Target, photosystem I assembly protein Ycf3 from Pentapetalae (possibly one domain of it): MGRSSAQSEGNYAEALQNYYEAMRLEIDPYDRSYILYNIGLIHTSNGEHTKDLEYYCRALERNPFLPQAFNNMVVICHYVRLSPL

Starting minibinder, 78 residues: DDELAGLSPENRRRVRAFRRLSSPEAWRNGRLTAGGLAAMRDLFLDADPEEADALIERVRRGEITPVRAFAAFLLNVP

Backbone model:
Amino acid sequence: MGRSSAQSEGNYAEALQNYYEAMRLEIDPYDRSYILYNIGLIHTSNGEHTKDLEYYCRALERNPFLPQAFNNMVVICHYVRLSPL
Amino acid sequence: DDELAGLSPENRRRVRAFRRLSSPEAWRNGRLTAGGLAAMRDLFLDADPEEADALIERVRRGEITPVRAFAAFLLNVP
Repeated sequence: MGRSSAQSEGNYAEALQNYYEAMRLEIDPYDRSYILYNIGLIHTSNGEHTKDLEYYCRALERNPFLPQAFNNMVVICHYVRLSPL
Repeated sequence: DDELAGLSPENRRRVRAFRRLSSPEAWRNGRLTAGGLAAMRDLFLDADPEEADALIERVRRGEITPVRAFAAFLLNVP
């Protein structure tokens, strides 16, 4: 199975499934925080801003030393606030 | 420090405030200390005082975490 190809061509569903499985197996809170952050990045790429914000928040609750997750959260919240939908 | 170099001055202040809220010094017996309250205020730098106080109180009651309170503020939701 070409698992590396799942992330190169926008096969986000397979990438998400791989991260979900890794998270089920991981017990270290800091390692889980990086998995959560990566799931958030996938949702950001898909424009799914309710989901990406949730995953960034979950990542930051476990590891406050992820400044890129914090920055992404701020940028996306600002963008969502300006979109009246 | 280098990890914060790409952030605006305001967001560097907010990230530092958020990290302060993750330390035990921000909390005593499950309640925000004076330092914890100051850090919460730094997260809400330009907030409407009424909105900021409501979100800080929810953190004090344990209803939400500091990062979720800040996200709610940015999204302008109750």

The site is mostly helical. On the target, Leu60, Phe70, Met73, Val74 and Cys77 offer nonpolar surface, a loop contributes Pro64 and Phe65, and Glu54, Glu61 and Arg81 add charge. The binder meets it mainly with its first and fourth helices.

All structures here are computed, and every verdict on binding is a prediction from a modeled score for the interface. Each design is compared with the parent, the best design so far. Changes are always to the binder, and target residues are marked as such.

Design 1 changes Val15 to Leu, Phe70 to Leu and Leu74 to Lys. Val15 and the binder's Phe70 both rest on the target's Phe70, the latter also on target Met73, while Leu74 covers target Val74 and Cys77. The result is far inferior by the score, with no reliable placement on the target. Losing a ring and putting a charge on nonpolar surface are both plausible causes.

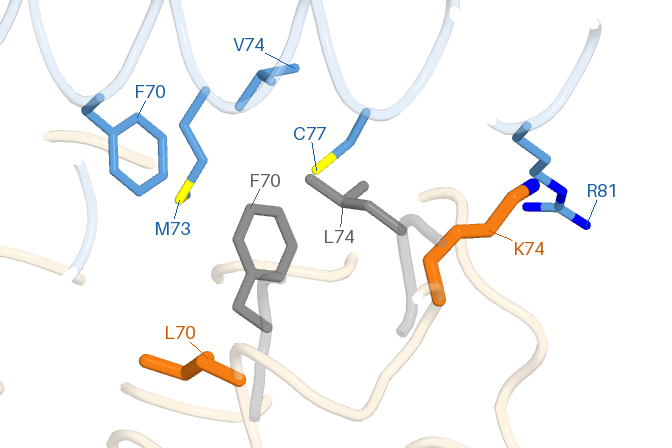
Leu74 to Lys and Phe70 to Leu, overlaid on the parent's pose near target Phe70, Met73, Val74 and Cys77, with old side chains gray, new ones orange and target residues blue. These views use one predicted model apiece and draw its polar contacts as dashes; only those that persist from model to model count as bonds in the text.

Design 2 changes Phe18 to Trp, Arg19 to Lys and Thr65 to Arg. In helix 1, Phe18 lies against target Leu60, Pro64 and Phe70, and Arg19 against target Pro64 and Phe65, hydrogen bonding to the proline's backbone. Thr65, in a loop, hydrogen bonds to target Glu61. By the score, this is much inferior. Trp18 keeps the ring's partners and adds a bond to the target Pro64 backbone, but Lys19 has no lasting contact and Arg65 only grazes the glutamate. Those lost polar contacts may explain the drop.

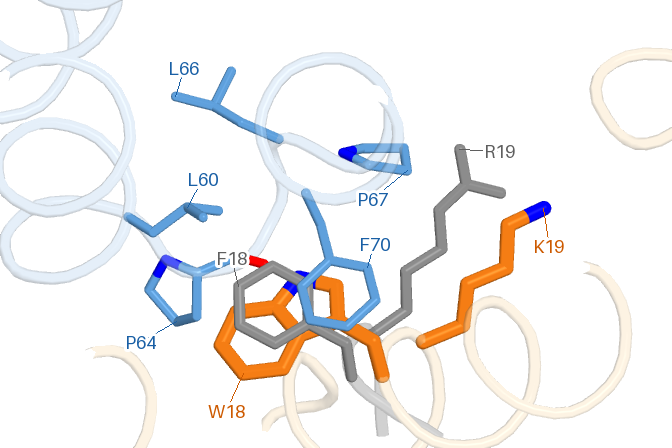
Phe18 to Trp and Arg19 to Lys near target Leu60, Pro64 and Phe70, with the parent overlaid on the new pose.

Design 3 works on helix 4: Phe70 to Ser, Leu74 to Met and Leu75 to Lys. The original side chains cover target Phe70 and Met73, Val74 and Cys77, and Leu53, Cys77 and Val80, respectively. It scores as far inferior, and its pose is uncertain. Serine and lysine probably make the helix face too polar for this greasy stretch.

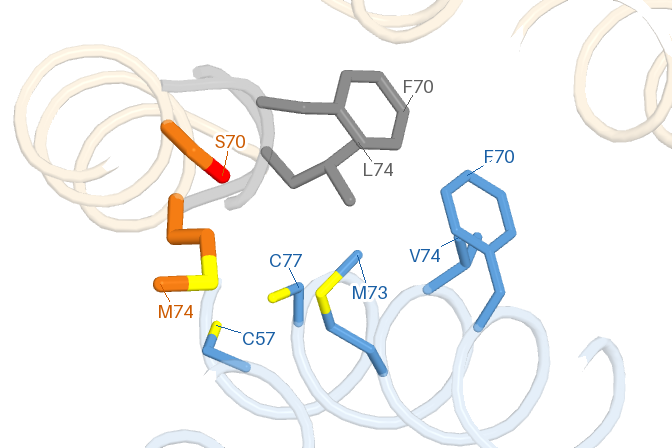
Leu74 to Met and Phe70 to Ser, overlaid on the parent's pose near target Phe70, Met73, Val74 and Cys77.

Design 4 tries Phe18 to Ile, Thr65 to Tyr and Arg68 to Tyr. Besides the Phe18 packing and Thr65 hydrogen bond, this involves Arg68's salt bridges to target Glu54 and Glu61. The design is inferior by a wide margin and finds no dependable pose. Tyrosine cannot replace arginine's positive charge, though the other changes may matter as much.

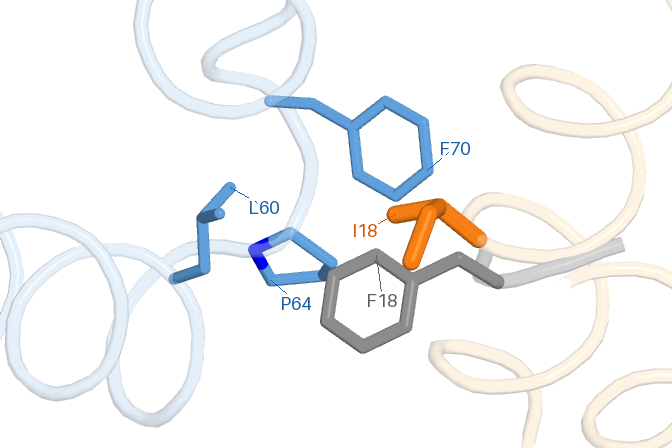
Phe18 to Ile, overlaid on the parent's pose beside target Leu60, Pro64 and Phe70.

Design 5 stays in helix 1, with Asn11 to Thr, Arg14 to Phe and Arg19 to Lys. Asn11 skims target Phe70, Asn71 and Val74, Arg14 leans on target Phe70, and Arg19 holds the target's loop. The score rates it far inferior. Thr11 meets target Asn71 and Phe14 meets target Val74, but both position 14 and binder Leu43 leave target Phe70. Lys19 retains only target Phe65. Lysine again fails to reproduce the backbone hydrogen bond, perhaps lacking arginine's reach.

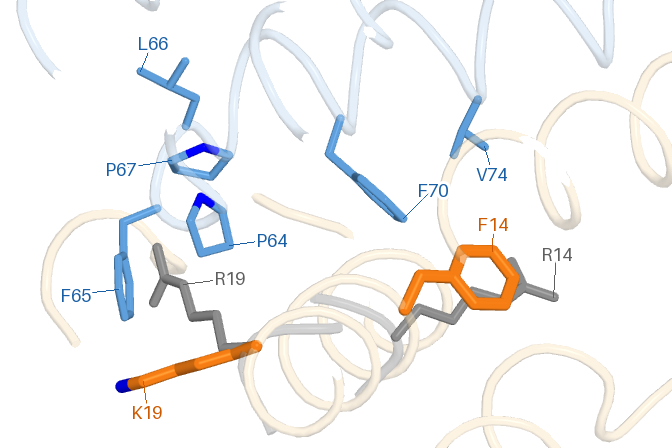
Arg19 to Lys and Arg14 to Phe near target Pro64, Phe65, Phe70 and Val74.

Design 6 combines Asn11 to Lys, Phe18 to Val and Leu75 to Asn. Asn11 is marginal to the interface, whereas Phe18 sits by target Leu60, Pro64 and Phe70, and Leu75 by target Leu53, Cys77 and Val80. The outcome is greatly inferior, with no trustworthy arrangement of the chains. A smaller residue at 18 and a polar one at 75 likely weaken packing on both helices.

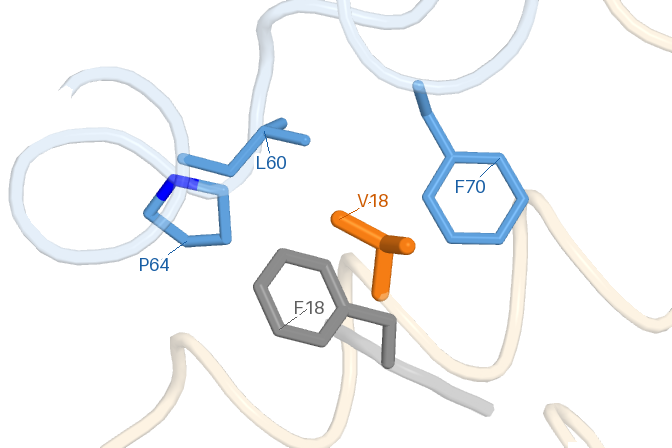
Phe18 to Val, overlaid on the parent's pose beside target Leu60, Pro64 and Phe70.

Design 7 makes Glu3 to Leu, Phe18 to Ile and Leu75 to Phe. Glu3 just brushes target Pro67, and the other two fill the nonpolar spots described above. This one is also far inferior by the score, and its placement is unresolved. All the new residues are hydrophobic, which suggests that shape matters as well as greasiness.

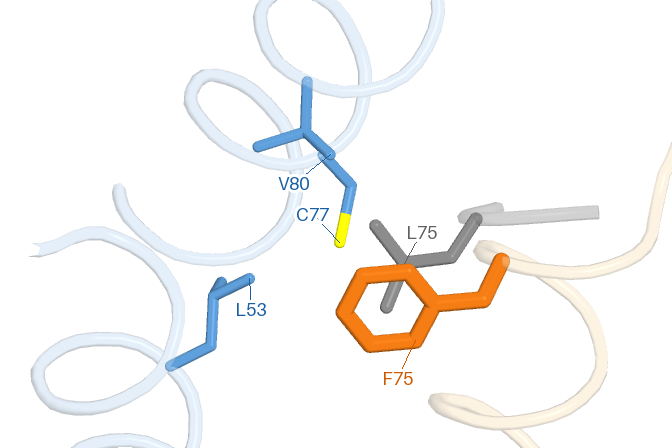
Leu75 to Phe beside target Leu53, Cys77 and Val80.

Design 8 changes Glu3 to Asp, Val15 to Ala and Val67 to Ile. Glu3 is near target Pro67, Val15 touches target Phe70, and Val67, in helix 4, contacts target Leu60, Glu61 and Met73. The score finds it superior, and it becomes the parent. Ile67 keeps those partners and extends to target Cys57 and Phe70. Ala15 still touches target Phe70, Asp3 takes over target Pro67 from binder Leu4, and the binder's Phe70 gains target Val74. Isoleucine's extra carbon plausibly fills spare room, but the three changes share the credit.

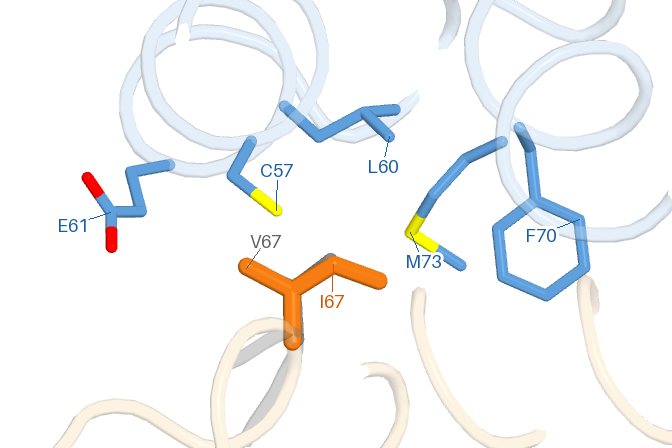
Val67 to Ile among target Cys57, Leu60, Glu61, Phe70 and Met73.

Design 9 changes Leu37 to Val, Leu45 to Val and Ala71 to Leu. The leucines make no regular contact with the target, while Ala71, in helix 4, lightly touches target Cys57, Met73 and Cys77. It scores about level with the parent, which stays. Leu71 settles against target Leu53, Cys57 and Met73, and Asn11 gains target Val74. However, the binder's Phe70 loses target Met73 and Leu75 loses target Val80, so gains and losses may cancel.

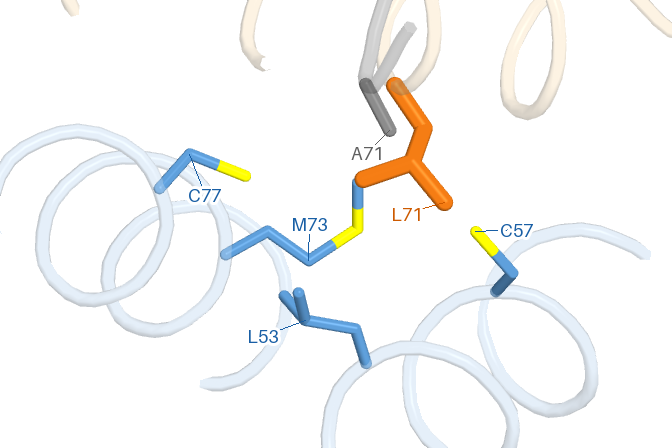
Ala71 to Leu near target Leu53, Cys57, Met73 and Cys77.

Design 10 brings Phe18 to Tyr, Thr65 to Pro and Phe70 to Gly. The two rings flank the target's Phe70, and Thr65 bonds to target Glu61. It proves far inferior, and the model cannot place it with confidence. Glycine removes a whole side chain and tends to destabilize helices, while proline has no hydroxyl to offer. Either could obscure whatever tyrosine does.

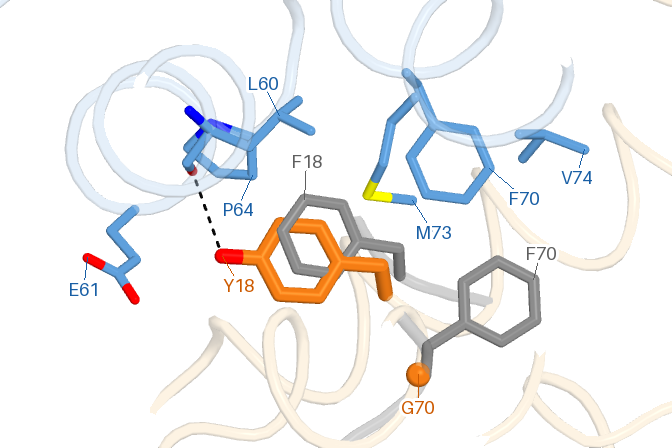
Phe18 to Tyr and Phe70 to Gly near target Leu60, Pro64, Phe70 and Met73.

Design 11 changes Leu21 to Ala in helix 1, Phe44 to Val in helix 2 and Val77 to Leu in the tail. None has a persistent target contact. By the score it is superior, so all three carry forward in a new parent. The replacements stay clear of the target too, and binder Leu43 drops its contact with target Phe70. The contacts do not explain the gain, which might come from the binder's internal packing.

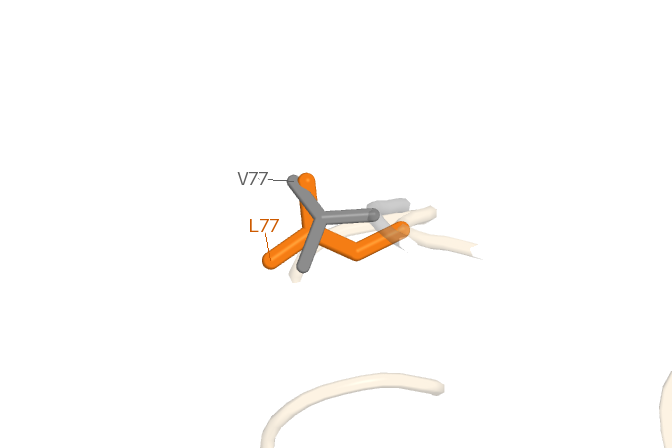
Val77 to Leu, with no target residue close enough to draw.

Design 12 tries Asp42 to Glu, Leu45 to Val and Ile56 to Val, all at positions without stable target contacts. The score is essentially unchanged, and the parent is kept. The new side chains remain off the interface, while binder Leu77 and the Pro78 backbone replace Asn76 at target Arg81. These conservative swaps seem to be tolerated.

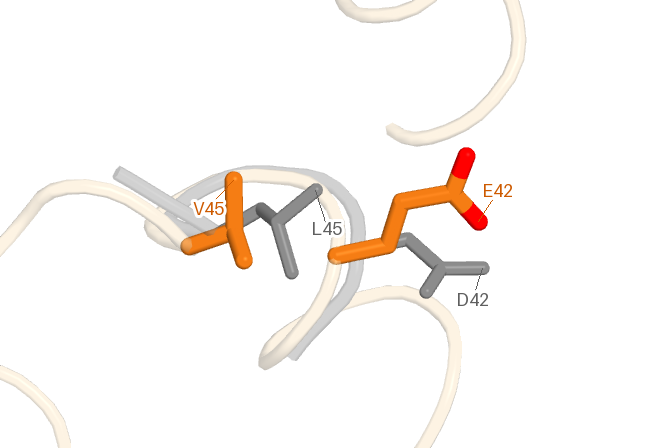
Asp42 to Glu and Leu45 to Val, with no target residue within drawing range.

Design 13 combines Leu45 to Val, Asp53 to Glu and Ala71 to Leu. Only Ala71 reaches the target, faintly, at Cys57, Met73 and Cys77. It roughly ties with the parent and is set aside. Leu71 again contacts target Leu53, Cys57 and Met73 while its neighbors give up target Met73 and Val80. Backbone hydrogen bonds from binder Leu74 and Leu77 to target Arg81 replace Asn76's contact, with no evident net benefit.

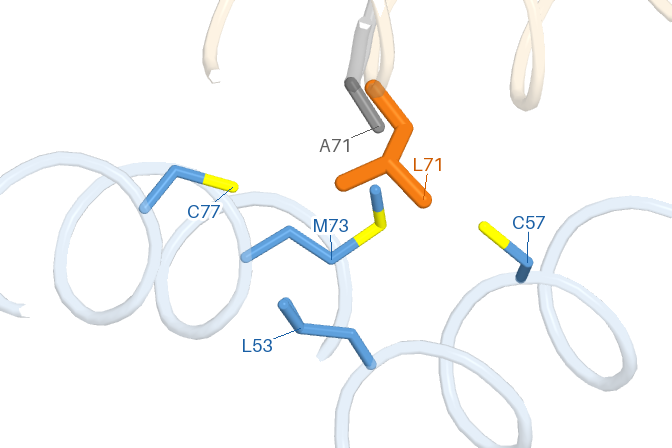
Ala71 to Leu beside target Leu53, Cys57, Met73 and Cys77.

Design 14 changes Asp3 to Trp, Phe18 to Ile and Leu74 to Tyr. Asp3 rests on target Pro67, Phe18 on target Leu60, Pro64 and Phe70, and Leu74 on target Val74 and Cys77. The score puts it far below the parent, a much inferior design with no convincing pose. Added bulk at 3 and 74 may crowd the target, and isoleucine lacks the flat face of Phe18.

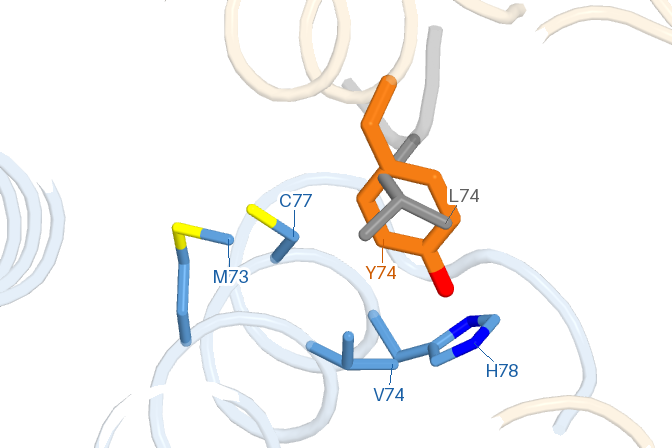
Leu74 to Tyr near target Met73, Val74, Cys77 and His78.

Design 15 joins Asp42 to Glu and Asp53 to Glu, both off the interface, with Ala71 to Leu, where alanine skims target Cys57, Met73 and Cys77. The score is neither clearly superior nor inferior, so the parent stands. Leu71 makes the same contacts as before, with the same losses at the binder's Phe70 and Leu75. The repetition suggests that leucine redistributes packing here without improving it.

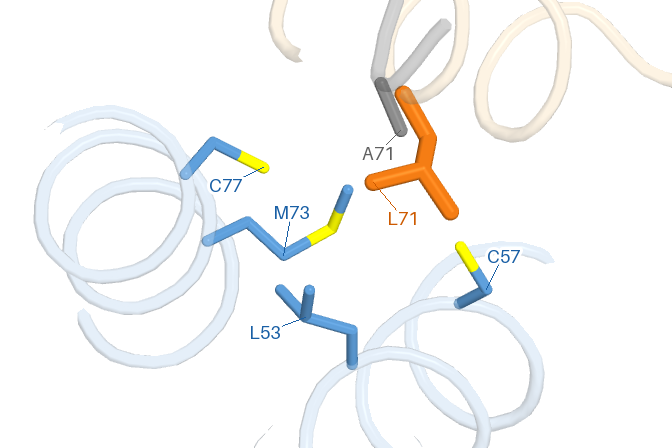
Ala71 to Leu among target Leu53, Cys57, Met73 and Cys77.

Design 16 makes Arg14 to Met, Phe18 to Val and Arg19 to Phe. Arg14 and Phe18 share target Phe70, Phe18 also spans target Leu60 and Pro64, and Arg19 bonds to that proline's backbone. The result is far inferior by the score. Met14 keeps target Phe70, but Val18 reaches nothing beyond it. Phe19 lies on target Pro64 and Phe65 yet cannot donate the hydrogen bond, and Asp3 leaves target Pro67. Helix 1 probably loses too much of its grip.

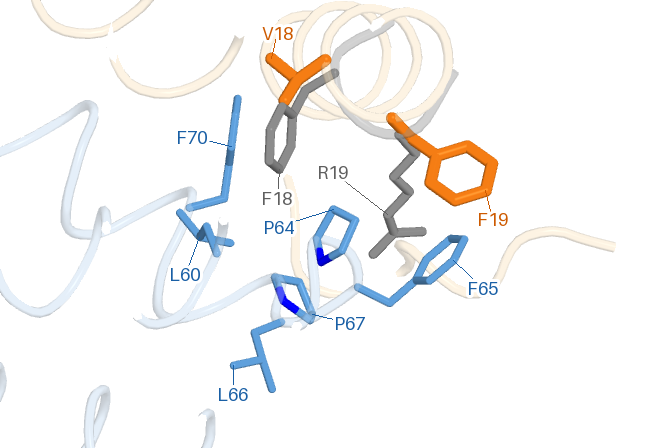
Arg19 to Phe and Phe18 to Val near target Leu60, Pro64, Phe65 and Phe70.

Design 17 changes Leu4 to His, Ala15 to Met and Phe18 to Met. Leu4 now only grazes target Pro67, while Ala15 and Phe18 both meet target Phe70. It is inferior, though the drop is plain rather than large. His4 makes no lasting contact, Met15 reaches target Pro67 and Phe70, and Met18 keeps target Leu60 and Phe70 but misses Pro64. Asp3 loses target Pro67, and Ile67 loses target Phe70 and Met73. Methionine may only partly substitute for the ring, and bulk at 15 may displace nearby packing.

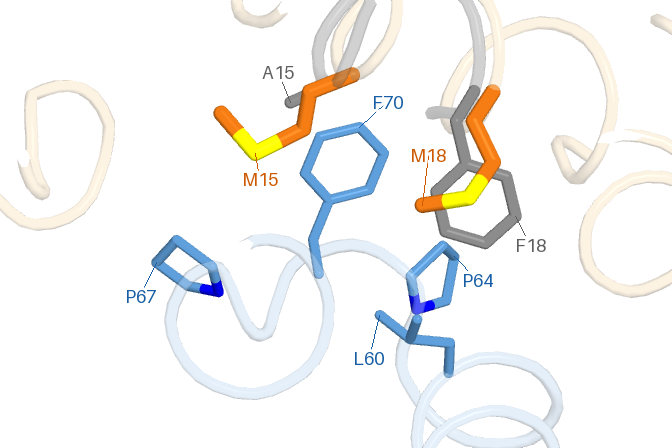
Phe18 to Met and Ala15 to Met near target Leu60, Pro64, Pro67 and Phe70.

Design 18 tries Leu4 to Asp, Phe70 to Ala and Leu74 to Ala. Leu4 is peripheral, near target Pro67, but the other two together cover target Phe70, Met73, Val74 and Cys77. By the score it is far inferior, and no clear pose emerges. Alanines suit a helix but are probably too short to cover this surface.

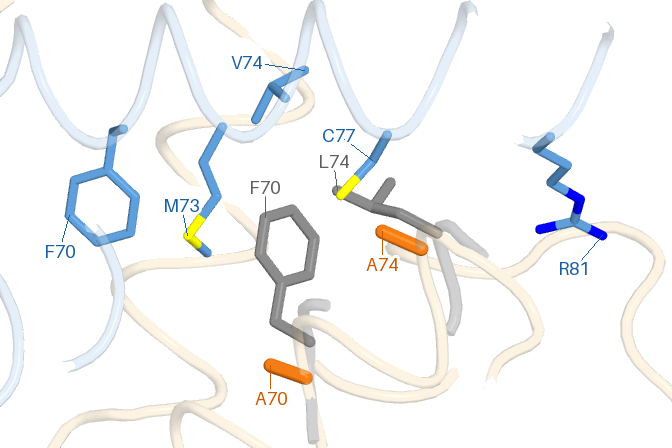
Leu74 to Ala and Phe70 to Ala near target Phe70, Met73, Val74 and Cys77.

Design 19 changes Leu4 to Phe, Leu7 to Val and Phe18 to Asp. Leu4 is beside target Pro67, Leu7 touches target Asn71, and Phe18 sits against target Leu60, Pro64 and Phe70. It comes out heavily inferior, with its position on the target in doubt. Burying aspartate's charge among nonpolar residues is a likely cost, although it is not tested alone.

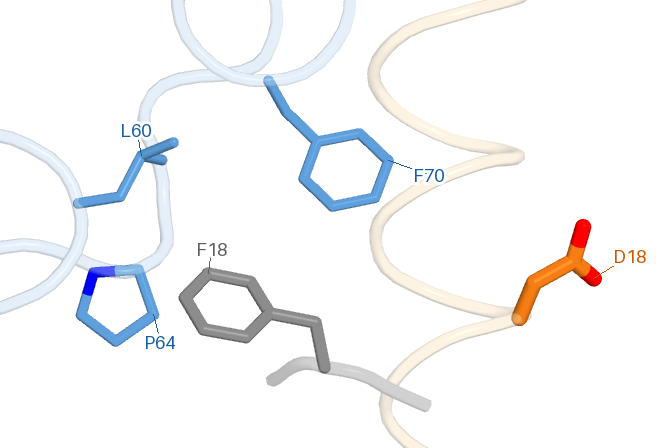
Phe18 to Asp, overlaid on the parent's pose beside target Leu60, Pro64 and Phe70.

The best design is design 11, which carries Glu3 to Asp, Val15 to Ala, Leu21 to Ala, Phe44 to Val, Val67 to Ile and Val77 to Leu. It is far superior to the start by the score, and its interface is predicted with confidence.

Its sequence: DDDLAGLSPENRRRARAFRRASSPEAWRNGRLTAGGLAAMRDLVLDADPEEADALIERVRRGEITPIRAFAAFLLNLP

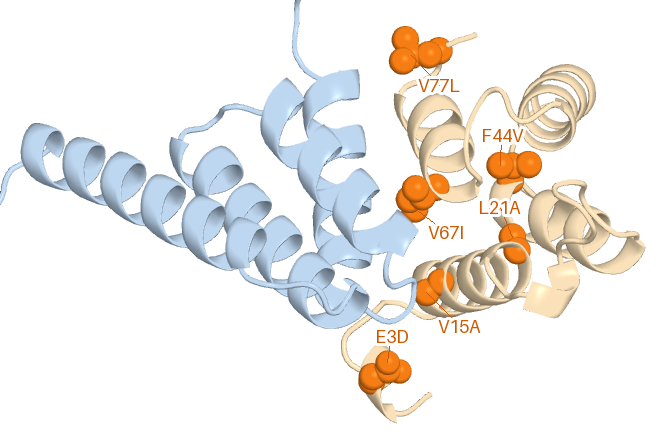
The final complex, with the target pale blue, the binder pale orange and side chains that differ from the start as orange spheres.

The predictions favor a binder that surrounds the target's Phe70 with well-fitted nonpolar side chains. Phenylalanine at binder position 18 spans target Leu60, Pro64 and Phe70, and phenylalanine at 70 covers target Phe70, Met73 and Val74. Every design replacing either ring is inferior, though always with other changes alongside. The best design pairs these rings with isoleucine at 67 and a small alanine at 15, and keeps leucines at 74 and 75 over target Val74, Cys77 and Val80.

Around this core, the predictions favor specific polar partners: arginine at 19 for the target's Pro64 backbone, threonine at 65 for target Glu61, and arginine at 68 for target Glu54 and Glu61. They argue against shrinking the core's large side chains, putting charged or polar groups in their place, or treating lysine as equivalent to Arg19. Extra bulk at 71 brings no predicted gain, while positions away from the target can still matter to the score.